The target is arsenate reductase (ArsC) from Archaea, and the binder is a nanobody; residues are counted sequentially along each chain.

Target sequence: MKLYHNPRCSKSRQTLDLVNNESPEIVLYLKNPLSKQQIKDLITRLKDPISELIRWGDKEAPNKPEHIDSGVIIDILVENPKLMQRPILDNGKVAIICRPPEKSLDLF

Starting nanobody, the first reference: QVQLVESGGALVQPGGSLRLSCAASGFTVSSYVLRWYRQAPGKEREWVAGMLGNEDYASYEDSVKGRFTISRDDARNTVYLQMNSLKPEDTAVYYCNVINEGSYWGQGTQVTVSS

Folding the sequences together gives this model.
């Protein structure tokens, strides 16, 4: 089980508190950015709409296209890992964006 | 409107093979993330395989690697799951799923592997 985590994000910290008894592998994706292959794998398991993987409200984000496919998501995240939505909990079968943090409980 | 219709589920003996089909309408399969899920009785629906629509990339749950293959036929706008070396634990309702801005599901097709 992996938690994609940003320690500076309150929702990411709240999610870590909810799931710490499961001893997830903490992925500090801003320090060790996901490879293109890791992004592709994440997209194949993501339960949420894939457009939600991008932090469109960030000032560095591009304008949100009308049609978003996996190629758009991959290109954005390879270029700027900061734009990845967090936290994400991934148990190897399903990945979910934990917003609100309580969504993490759906994976137990 | 988006519509997904699974077919090909059957009763098979252990070690047998099946090919599931998911016919899509209202969108082009090559533009979406394509997935198969399954749900055994009394269990949560679980991811089995995924394919990036316009990519030469597929990913599989560990227990089906080497046995199952996800594919697509763009001319027929159809997603497939080839299942080989079937085991009793593969018994489930299999669901096709596509996702982009929204998540769309078929009604499912029953696969039963008799012990």
């Amino acid at each position: 089980m992996k938690l994609y985590h940003n320690p500076r994000c309150s929702k990411s910290r709240q999610t870590l508190d909810l799931v710490n008894n499961e001893s997830p592998e903490i992925v500090l994706y801003l320090k060790n950015p996901l490879s293109k292959q890791q992004i592709k794998d994440l997209i194949t398991r993501l339960k949420d709409p894939i457009s939600e993987l991008i932090r469109w409200g960030d000032k560095e984000a591009p304008n949100k296209p009308e049609h978003i496919d996996s190629g758009v998501i991959i290109d954005i995240l390879v270029e700027n890992p900061k734009l990845m939505q967090r936290p994400i909990l991934d148990n190897g079968k399903v990945a979910i964006i934990c917003r609100p943090p309580e969504k993490s409980l759906d994976l137990f | 409107q988006v519509q997904l219709v699974e077919s090909g589920g059957a009763l098979v003996q252990p070690g047998g093979s099946l090919r599931l089909s998911c016919a899509a309408s209202g969108f082009t399969v090559s533009s979406y993330v394509l997935r198969w899920y399954r749900q055994a009785p009394g269990k949560e629906r679980e991811w089995v395989a995924g394919m990036l629509g316009n990519e030469d990339y597929a990913s599989y749950e560990d227990s089906v690697k080497g046995r199952f293959t996800i594919s697509r036929d763009d001319a027929r706008n159809t997603v497939y799951l080839q299942m080989n070396s079937l085991k009793p634990e593969d018994t489930a309702v299999y669901y096709c799923n596509v996702i982009n801005e929204g998540s769309y599901w078929g009604q499912g097709t029953q696969v039963t592997v008799s012990s």

Every structure and every effect on binding described here comes from computation; none has been measured in the laboratory.

What happens when two CDR3 residues change together, I99L + S103E? In the starting nanobody, Ile99 packs against the target's Pro49, while Ser103 has no steady contact with the target. The pair scores far above the reference and is carried forward. In the model, Leu99 now reaches the target's Lys47, Asp48 and Ile50, and Glu103 forms a salt bridge with Lys47. The new pairing of opposite charges probably helps, but the two mutations arrive together, so the gain cannot be divided between them.

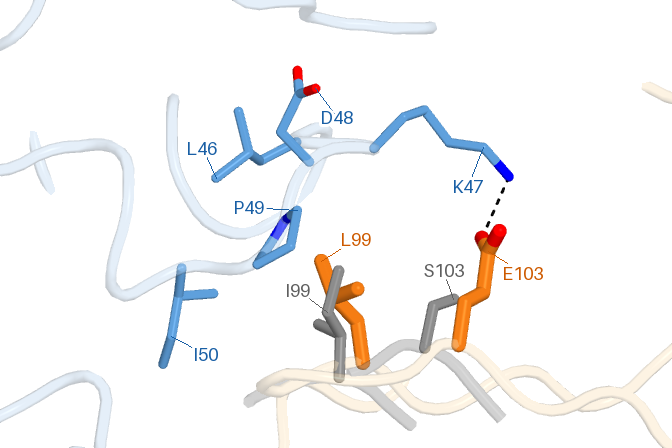
I99L + S103E with target residues Leu46, Lys47, Asp48, Pro49 and Ile50; old side chains are gray, new ones orange and the target's blue. The close-ups each come from a single predicted structure, whose polar contacts are dashed; some don't hold up in repeat predictions, and the text doesn't count them.

Next to these sits Glu101, also in CDR3, which hydrogen-bonds to the target's Ser51. How does E101I fare? It scores far below the reference, which therefore stays as it is. Ile101 has no steady contact with the target, even though the neighboring Leu99 picks up packing on Pro49. A likely reason is that isoleucine's side chain is purely hydrocarbon and cannot replace the lost hydrogen bond.

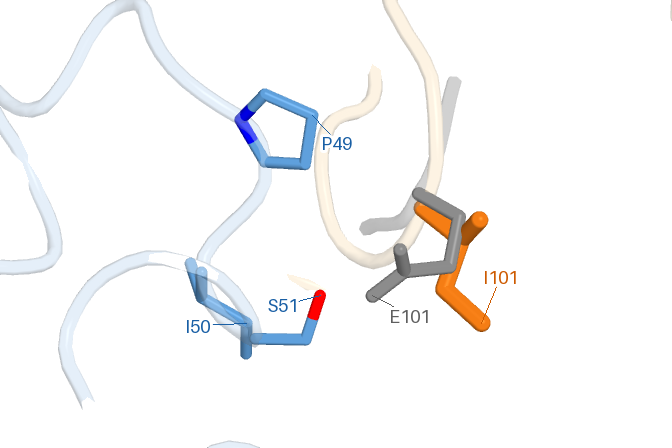
E101I, with target residues Pro49, Ile50 and Ser51.

In CDR2, Tyr57 packs against the target's Gln37, Lys40, Asp41 and Thr44, and also hydrogen-bonds to Asp41. What does Y57F do, taking away only the hydroxyl group? The mutation scores above the reference and is kept. Phe57 holds all four packing contacts and gives up the hydrogen bond. Perhaps the hydroxyl costs more to strip of water than its bond repays, leaving the aromatic ring as the useful part.

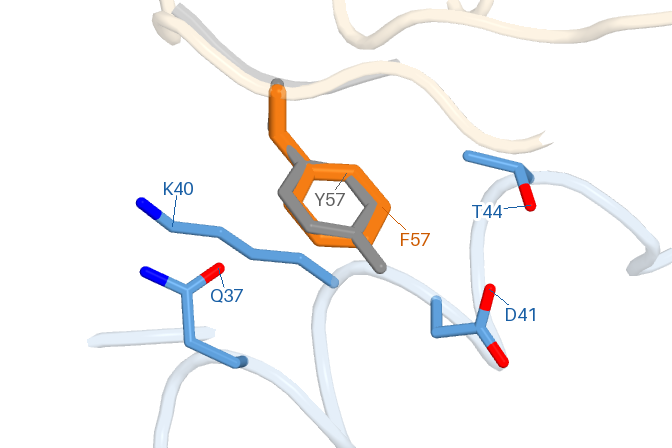
Y57F, with target residues Gln37, Lys40, Asp41 and Thr44.

Now consider one mutation in CDR2 and one in CDR3: G50S + E103D. Gly50 makes only slight contact with the target's Thr44, and Glu103 holds the salt bridge with Lys47. Can the reference take both? Together they score far below it, and neither is kept. Ser50 packs on Thr44, but Asp103 has no steady contact, and the binder's Glu46 also loses its salt bridge with the target's Lys93. Aspartate has the same charge as glutamate but is shorter, so it may fall short of Lys47; how much Ser50 contributes to the drop remains open.

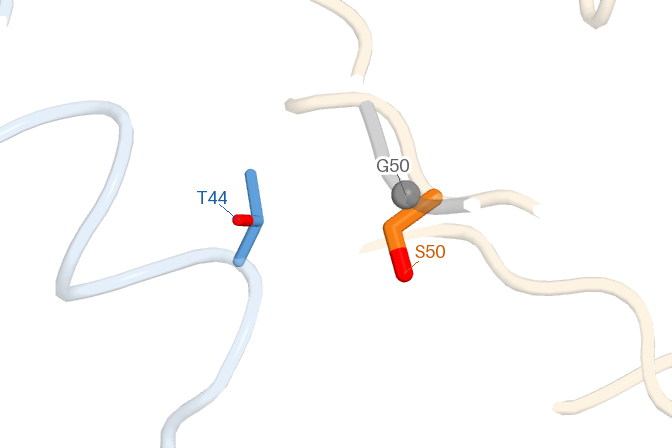
G50S, with target residue Thr44.

The following step, E55K + S59N, stays within CDR2. Glu55 forms a salt bridge with the target's Lys40 and packs on Lys40 and Ile74; Ser59 hydrogen-bonds to Asp41 and packs on Thr44. What follows from reversing a charge and enlarging a small polar residue? The design scores below the reference, which is unchanged. Lys55 only grazes Gly71, while Asn59 keeps the bond to Asp41 without the packing on Thr44. A positive side chain facing the positive Lys40 is a plausible cause, though the effect of S59N is not isolated.

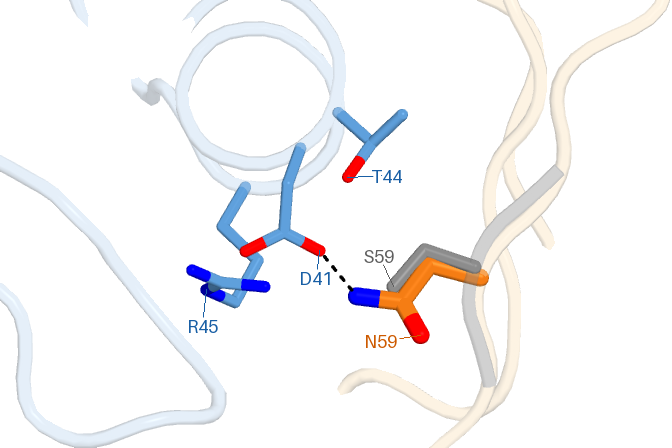
S59N, with target residues Asp41, Thr44 and Arg45.

Would larger or more flexible side chains serve in two greasy spots? The step is L52Y + L99M. Leu52, in CDR2, packs on the target's Lys40, Ile43, Thr44 and Ser70; Leu99, in CDR3, packs on Leu46, Lys47, Asp48 and Ile50. Again the score lands far below the reference, and both leucines stay. The model does not settle on a reliable arrangement for this variant, so there are no new contacts to explain the result. Tyrosine's extra bulk may be hard to fit at position 52, but that is a guess, and the pair cannot be separated.

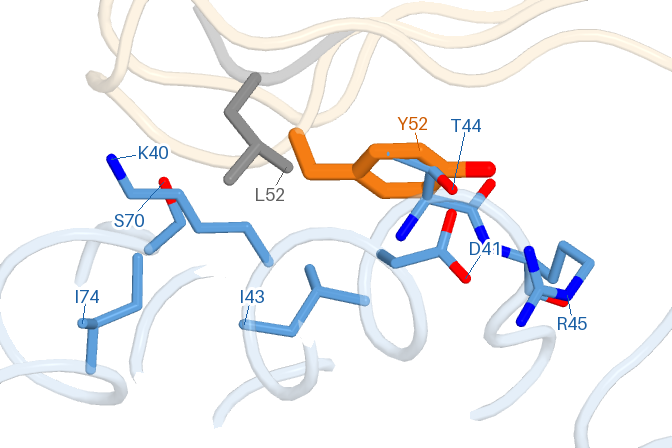
L52Y, laid onto the earlier design's pose, with target residues Lys40, Asp41, Ile43, Thr44, Arg45, Ser70 and Ile74.

Serine returns at position 50 in G50S + E101S. Gly50 still makes just slight contact with Thr44, and Glu101 still bonds to Ser51. Does a small polar residue work at both places? This pair scores below the reference and is dropped. Ser50 packs on Thr44 and hydrogen-bonds to its backbone, yet Ser101 only skims Pro49, and Glu46 again loses its salt bridge with Lys93. Serine, though polar, is much shorter than glutamate, which may be why the bond to Ser51 disappears; the share of each mutation is unknown.

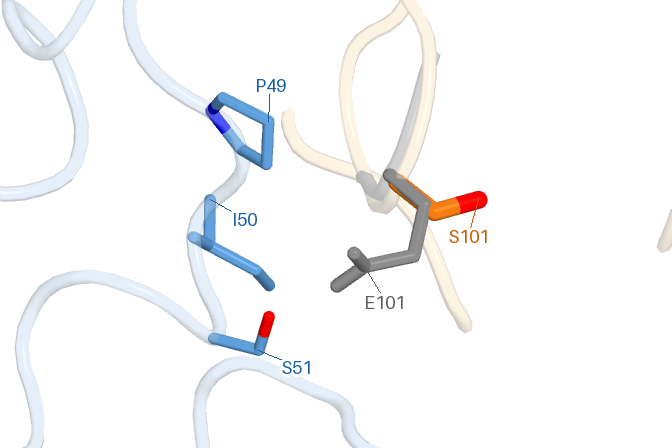
E101S, with target residues Pro49, Ile50 and Ser51.

What if the ring at position 57 gives way to a long, positively charged chain, F57K? Phe57 covers the target's Gln37, Lys40, Asp41 and Thr44. The answer is a score far below the reference, so Phe57 remains. Lys57 packs only on Gln37, and the binder's Asn54 loses its hydrogen bond to Asp69. Repulsion from the nearby Lys40 probably adds to the loss of the ring's packing.

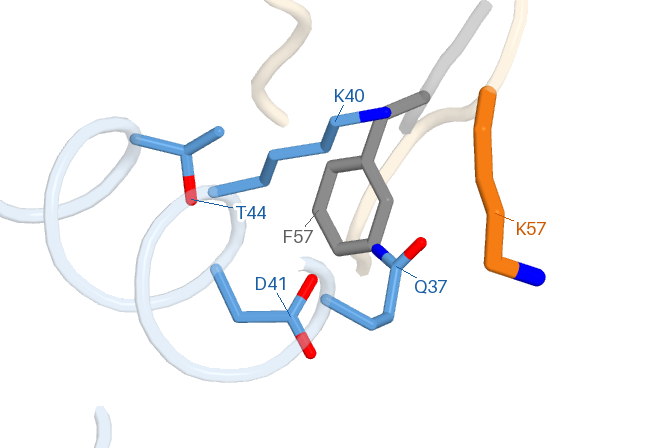
F57K, with target residues Gln37, Lys40, Asp41 and Thr44.

Position 50 is tested alone with G50R. Glycine has no side chain there and lies lightly against Thr44; can a long, charged one take its place? It scores far below the reference and is not adopted. No trustworthy placement emerges for the variant, so contacts cannot account for the drop. Size is one possible problem, and positive charge near the target's Lys40 and Arg45 is another.

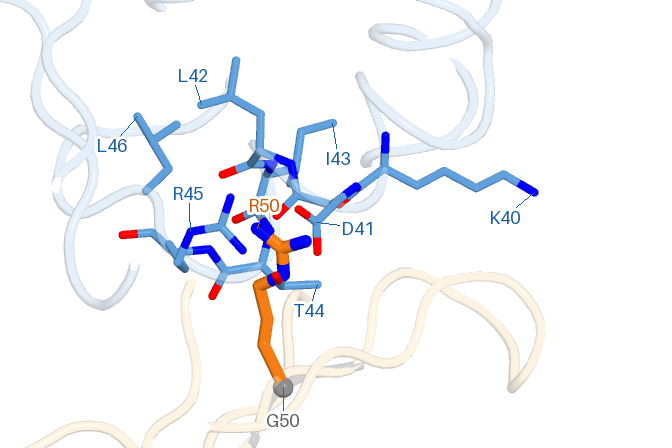
G50R, laid onto the earlier design's pose, with target residues Lys40, Asp41, Leu42, Ile43, Thr44, Arg45 and Leu46.

How about F57L + E101W, which puts a smaller greasy residue in CDR2 and a large aromatic one in CDR3? Phe57 supplies the four-residue packing, and Glu101 the bond to Ser51. Far below the reference is where this one scores, and both original residues stay. Once more the predicted placement is too uncertain to read contacts from. Tryptophan's bulk and lack of negative charge may suit position 101 poorly, but the pair leaves that unproven.

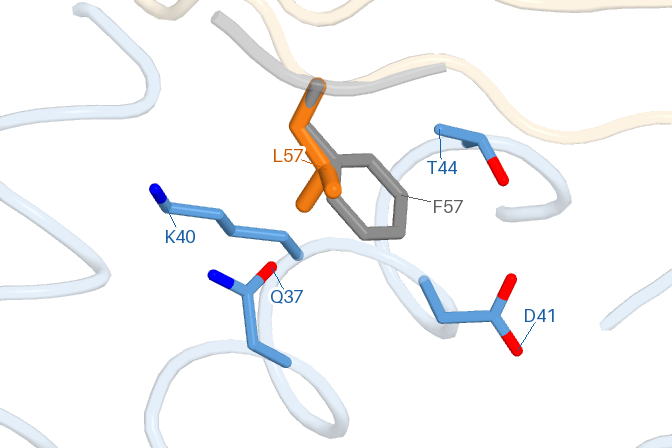
F57L, laid onto the earlier design's pose, with target residues Gln37, Lys40, Asp41 and Thr44.

If a positive charge is one option at position 50, a negative one is another: what does G50E do to Gly50's light touch on Thr44? It scores far below the reference and is set aside. The binder is modelled in a different pose, where Glu50 hydrogen-bonds to the target's His5 and packs on Pro7. Those contacts belong to another arrangement, so they say little about the original site; a bulky charged residue perhaps does not fit there.

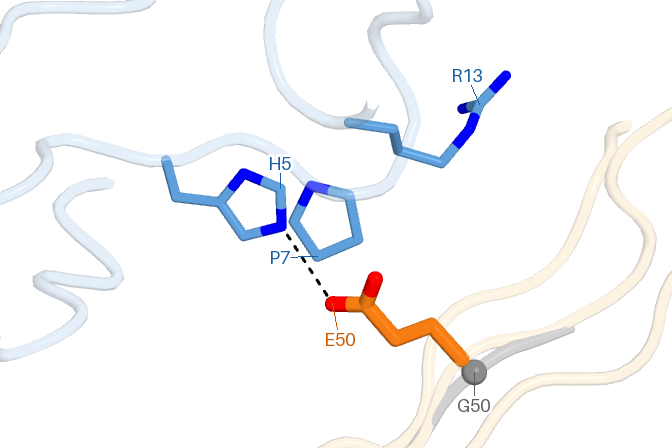
G50E, with the old binder laid onto the new pose, and target residues His5, Pro7 and Arg13.

Glu55 packs on Lys40 and Ile74 and pairs its charge with Lys40. Does E55D, which keeps the charge on a shorter side chain, change anything? It scores above the reference and joins it. Asp55 keeps both the salt bridge and the packing on Lys40 but leaves Ile74. Elsewhere, the binder's Trp47 gains a hydrogen bond to Thr44's backbone and Ser59 one to Thr44 itself, while some packing is lost. Retaining the negative charge fits the result, but the contacts do not clearly show why shorter is better.

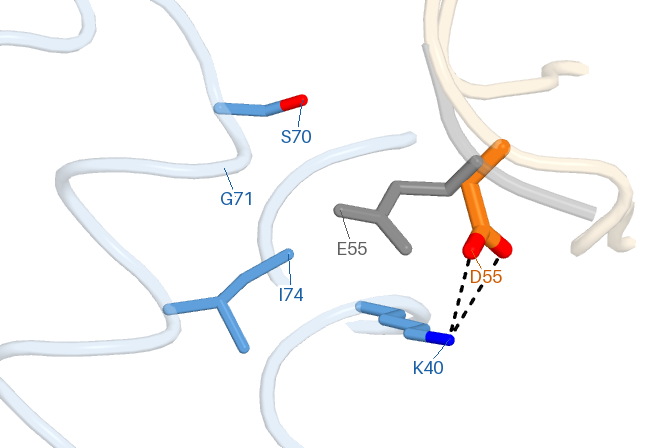
E55D, with target residues Lys40, Ser70, Gly71 and Ile74.

F57L now comes on its own. Can leucine, greasy but not aromatic, stand in for Phe57 against Gln37, Lys40, Asp41 and Thr44? It scores below the reference, and phenylalanine stays. Leu57 packs only on Lys40, and Asn54 loses its bond to Asp69. The smaller, non-aromatic side chain seems to cover too little of the surface.

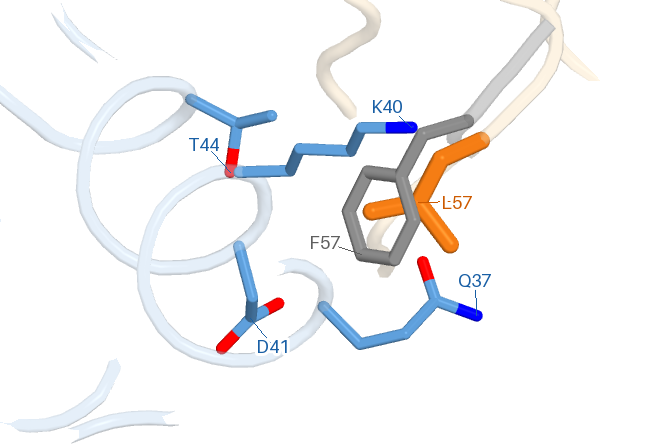
F57L, with target residues Gln37, Lys40, Asp41 and Thr44.

What becomes of G50E when it is joined by a ring in CDR3, as G50E + L99F? Gly50 barely meets Thr44, and Leu99 packs on Leu46, Asp48 and Ile50. The result scores far below the reference, and neither mutation is kept. The pose shifts once more: Glu50 bonds to His5, and Phe99 packs on Asp17, away from the original site. Since G50E alone also moves the binder, this step cannot tell whether phenylalanine suits position 99.

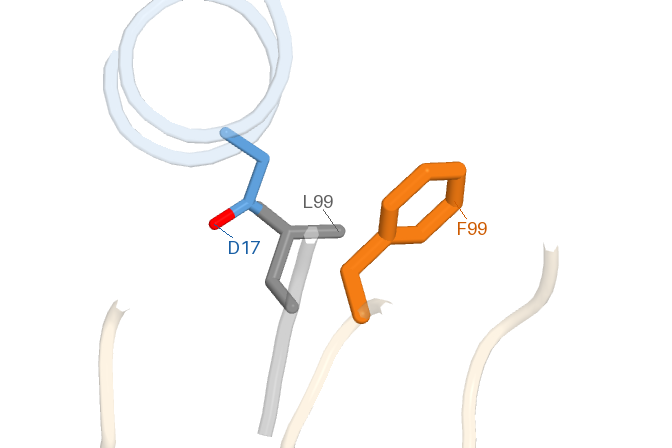
L99F, with the old binder laid onto the new pose, and target residue Asp17.

The next step joins CDR1 to CDR2: S31R + F57A. Ser31 lies at the edge, lightly touching the target's Ile68 and Asp69, and Phe57 makes its usual four contacts. Can a new charge at the rim offset the loss of the ring? The pair scores below the reference, which does not change. Arg31 touches the same two residues as lightly as serine did, and Ala57 merely brushes Gln37. The likely weakness is alanine's small size, though S31R is never tested alone.

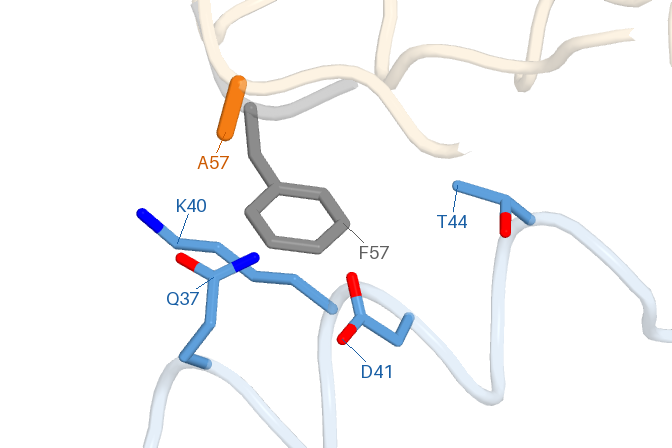
F57A, with target residues Gln37, Lys40, Asp41 and Thr44.

Finally, N54T + N100G alters two asparagines. Asn54, in CDR2, hydrogen-bonds to the target's Asp69 and Ser70. Asn100, in CDR3, pairs backbone to backbone with Ile50, packs on it, and uses its side chain to bond to Ile68's backbone. Are those side chains needed? The double mutation scores below the reference, and both asparagines remain. Thr54 keeps the bond to Ser70 but only packs on Asp69; Gly100 keeps just the backbone pairing. Glycine has no side chain to bond to Ile68, a plausible part of the loss, but the two changes are not separated.

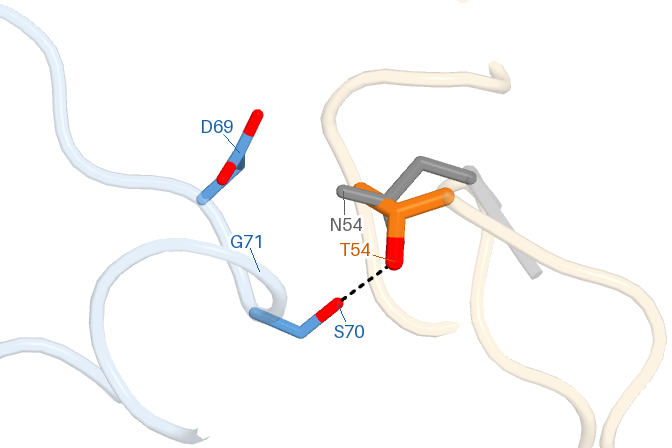
N54T, with target residues Asp69, Ser70 and Gly71.

The best design overall is thus the reference carrying I99L, S103E, Y57F and E55D, and it scores far above the starting nanobody.

Final nanobody: QVQLVESGGALVQPGGSLRLSCAASGFTVSSYVLRWYRQAPGKEREWVAGMLGNDDFASYEDSVKGRFTISRDDARNTVYLQMNSLKPEDTAVYYCNVLNEGEYWGQGTQVTVSS

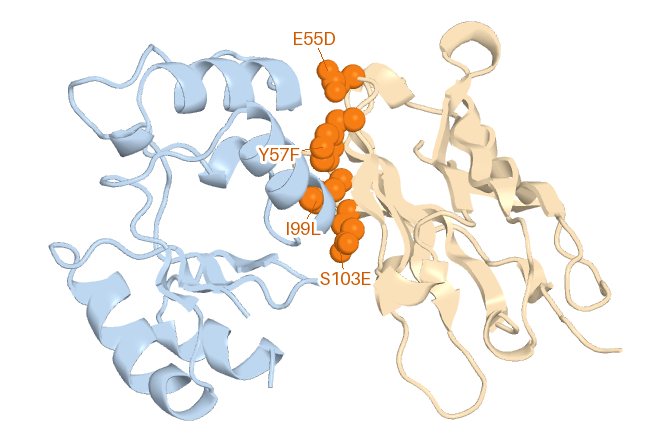
The whole final complex, with the target pale blue, the binder pale orange and the side chains that differ from the start shown as orange spheres.

What does this target want from a binder? The predictions favor a flat aromatic residue at position 57, lying over Gln37, Lys40, Asp41 and Thr44: phenylalanine scores above tyrosine, while lysine and leucine each score lower alone, as does alanine alongside S31R. Position 55 wants a negative charge for Lys40, with aspartate preferred to glutamate; lysine there fails in company with S59N. Position 101 favors glutamate, bonded to Ser51. Isoleucine fails there alone, and serine and tryptophan fail only in pairs.

Position 50 is best left as glycine, since arginine and glutamate each score far lower alone, and serine appears only in losing pairs. Leu99 against the loop around Ile50 and Glu103 against Lys47 look like a good combination, but their separate worth is unknown. Leu52, Asn54, Ser59 and Asn100 also seem worth keeping, with more doubt, because each is changed only alongside another residue. Above all, the predictions advise against placing positive charge near Lys40, putting bulk at position 50, or trading away the ring at position 57.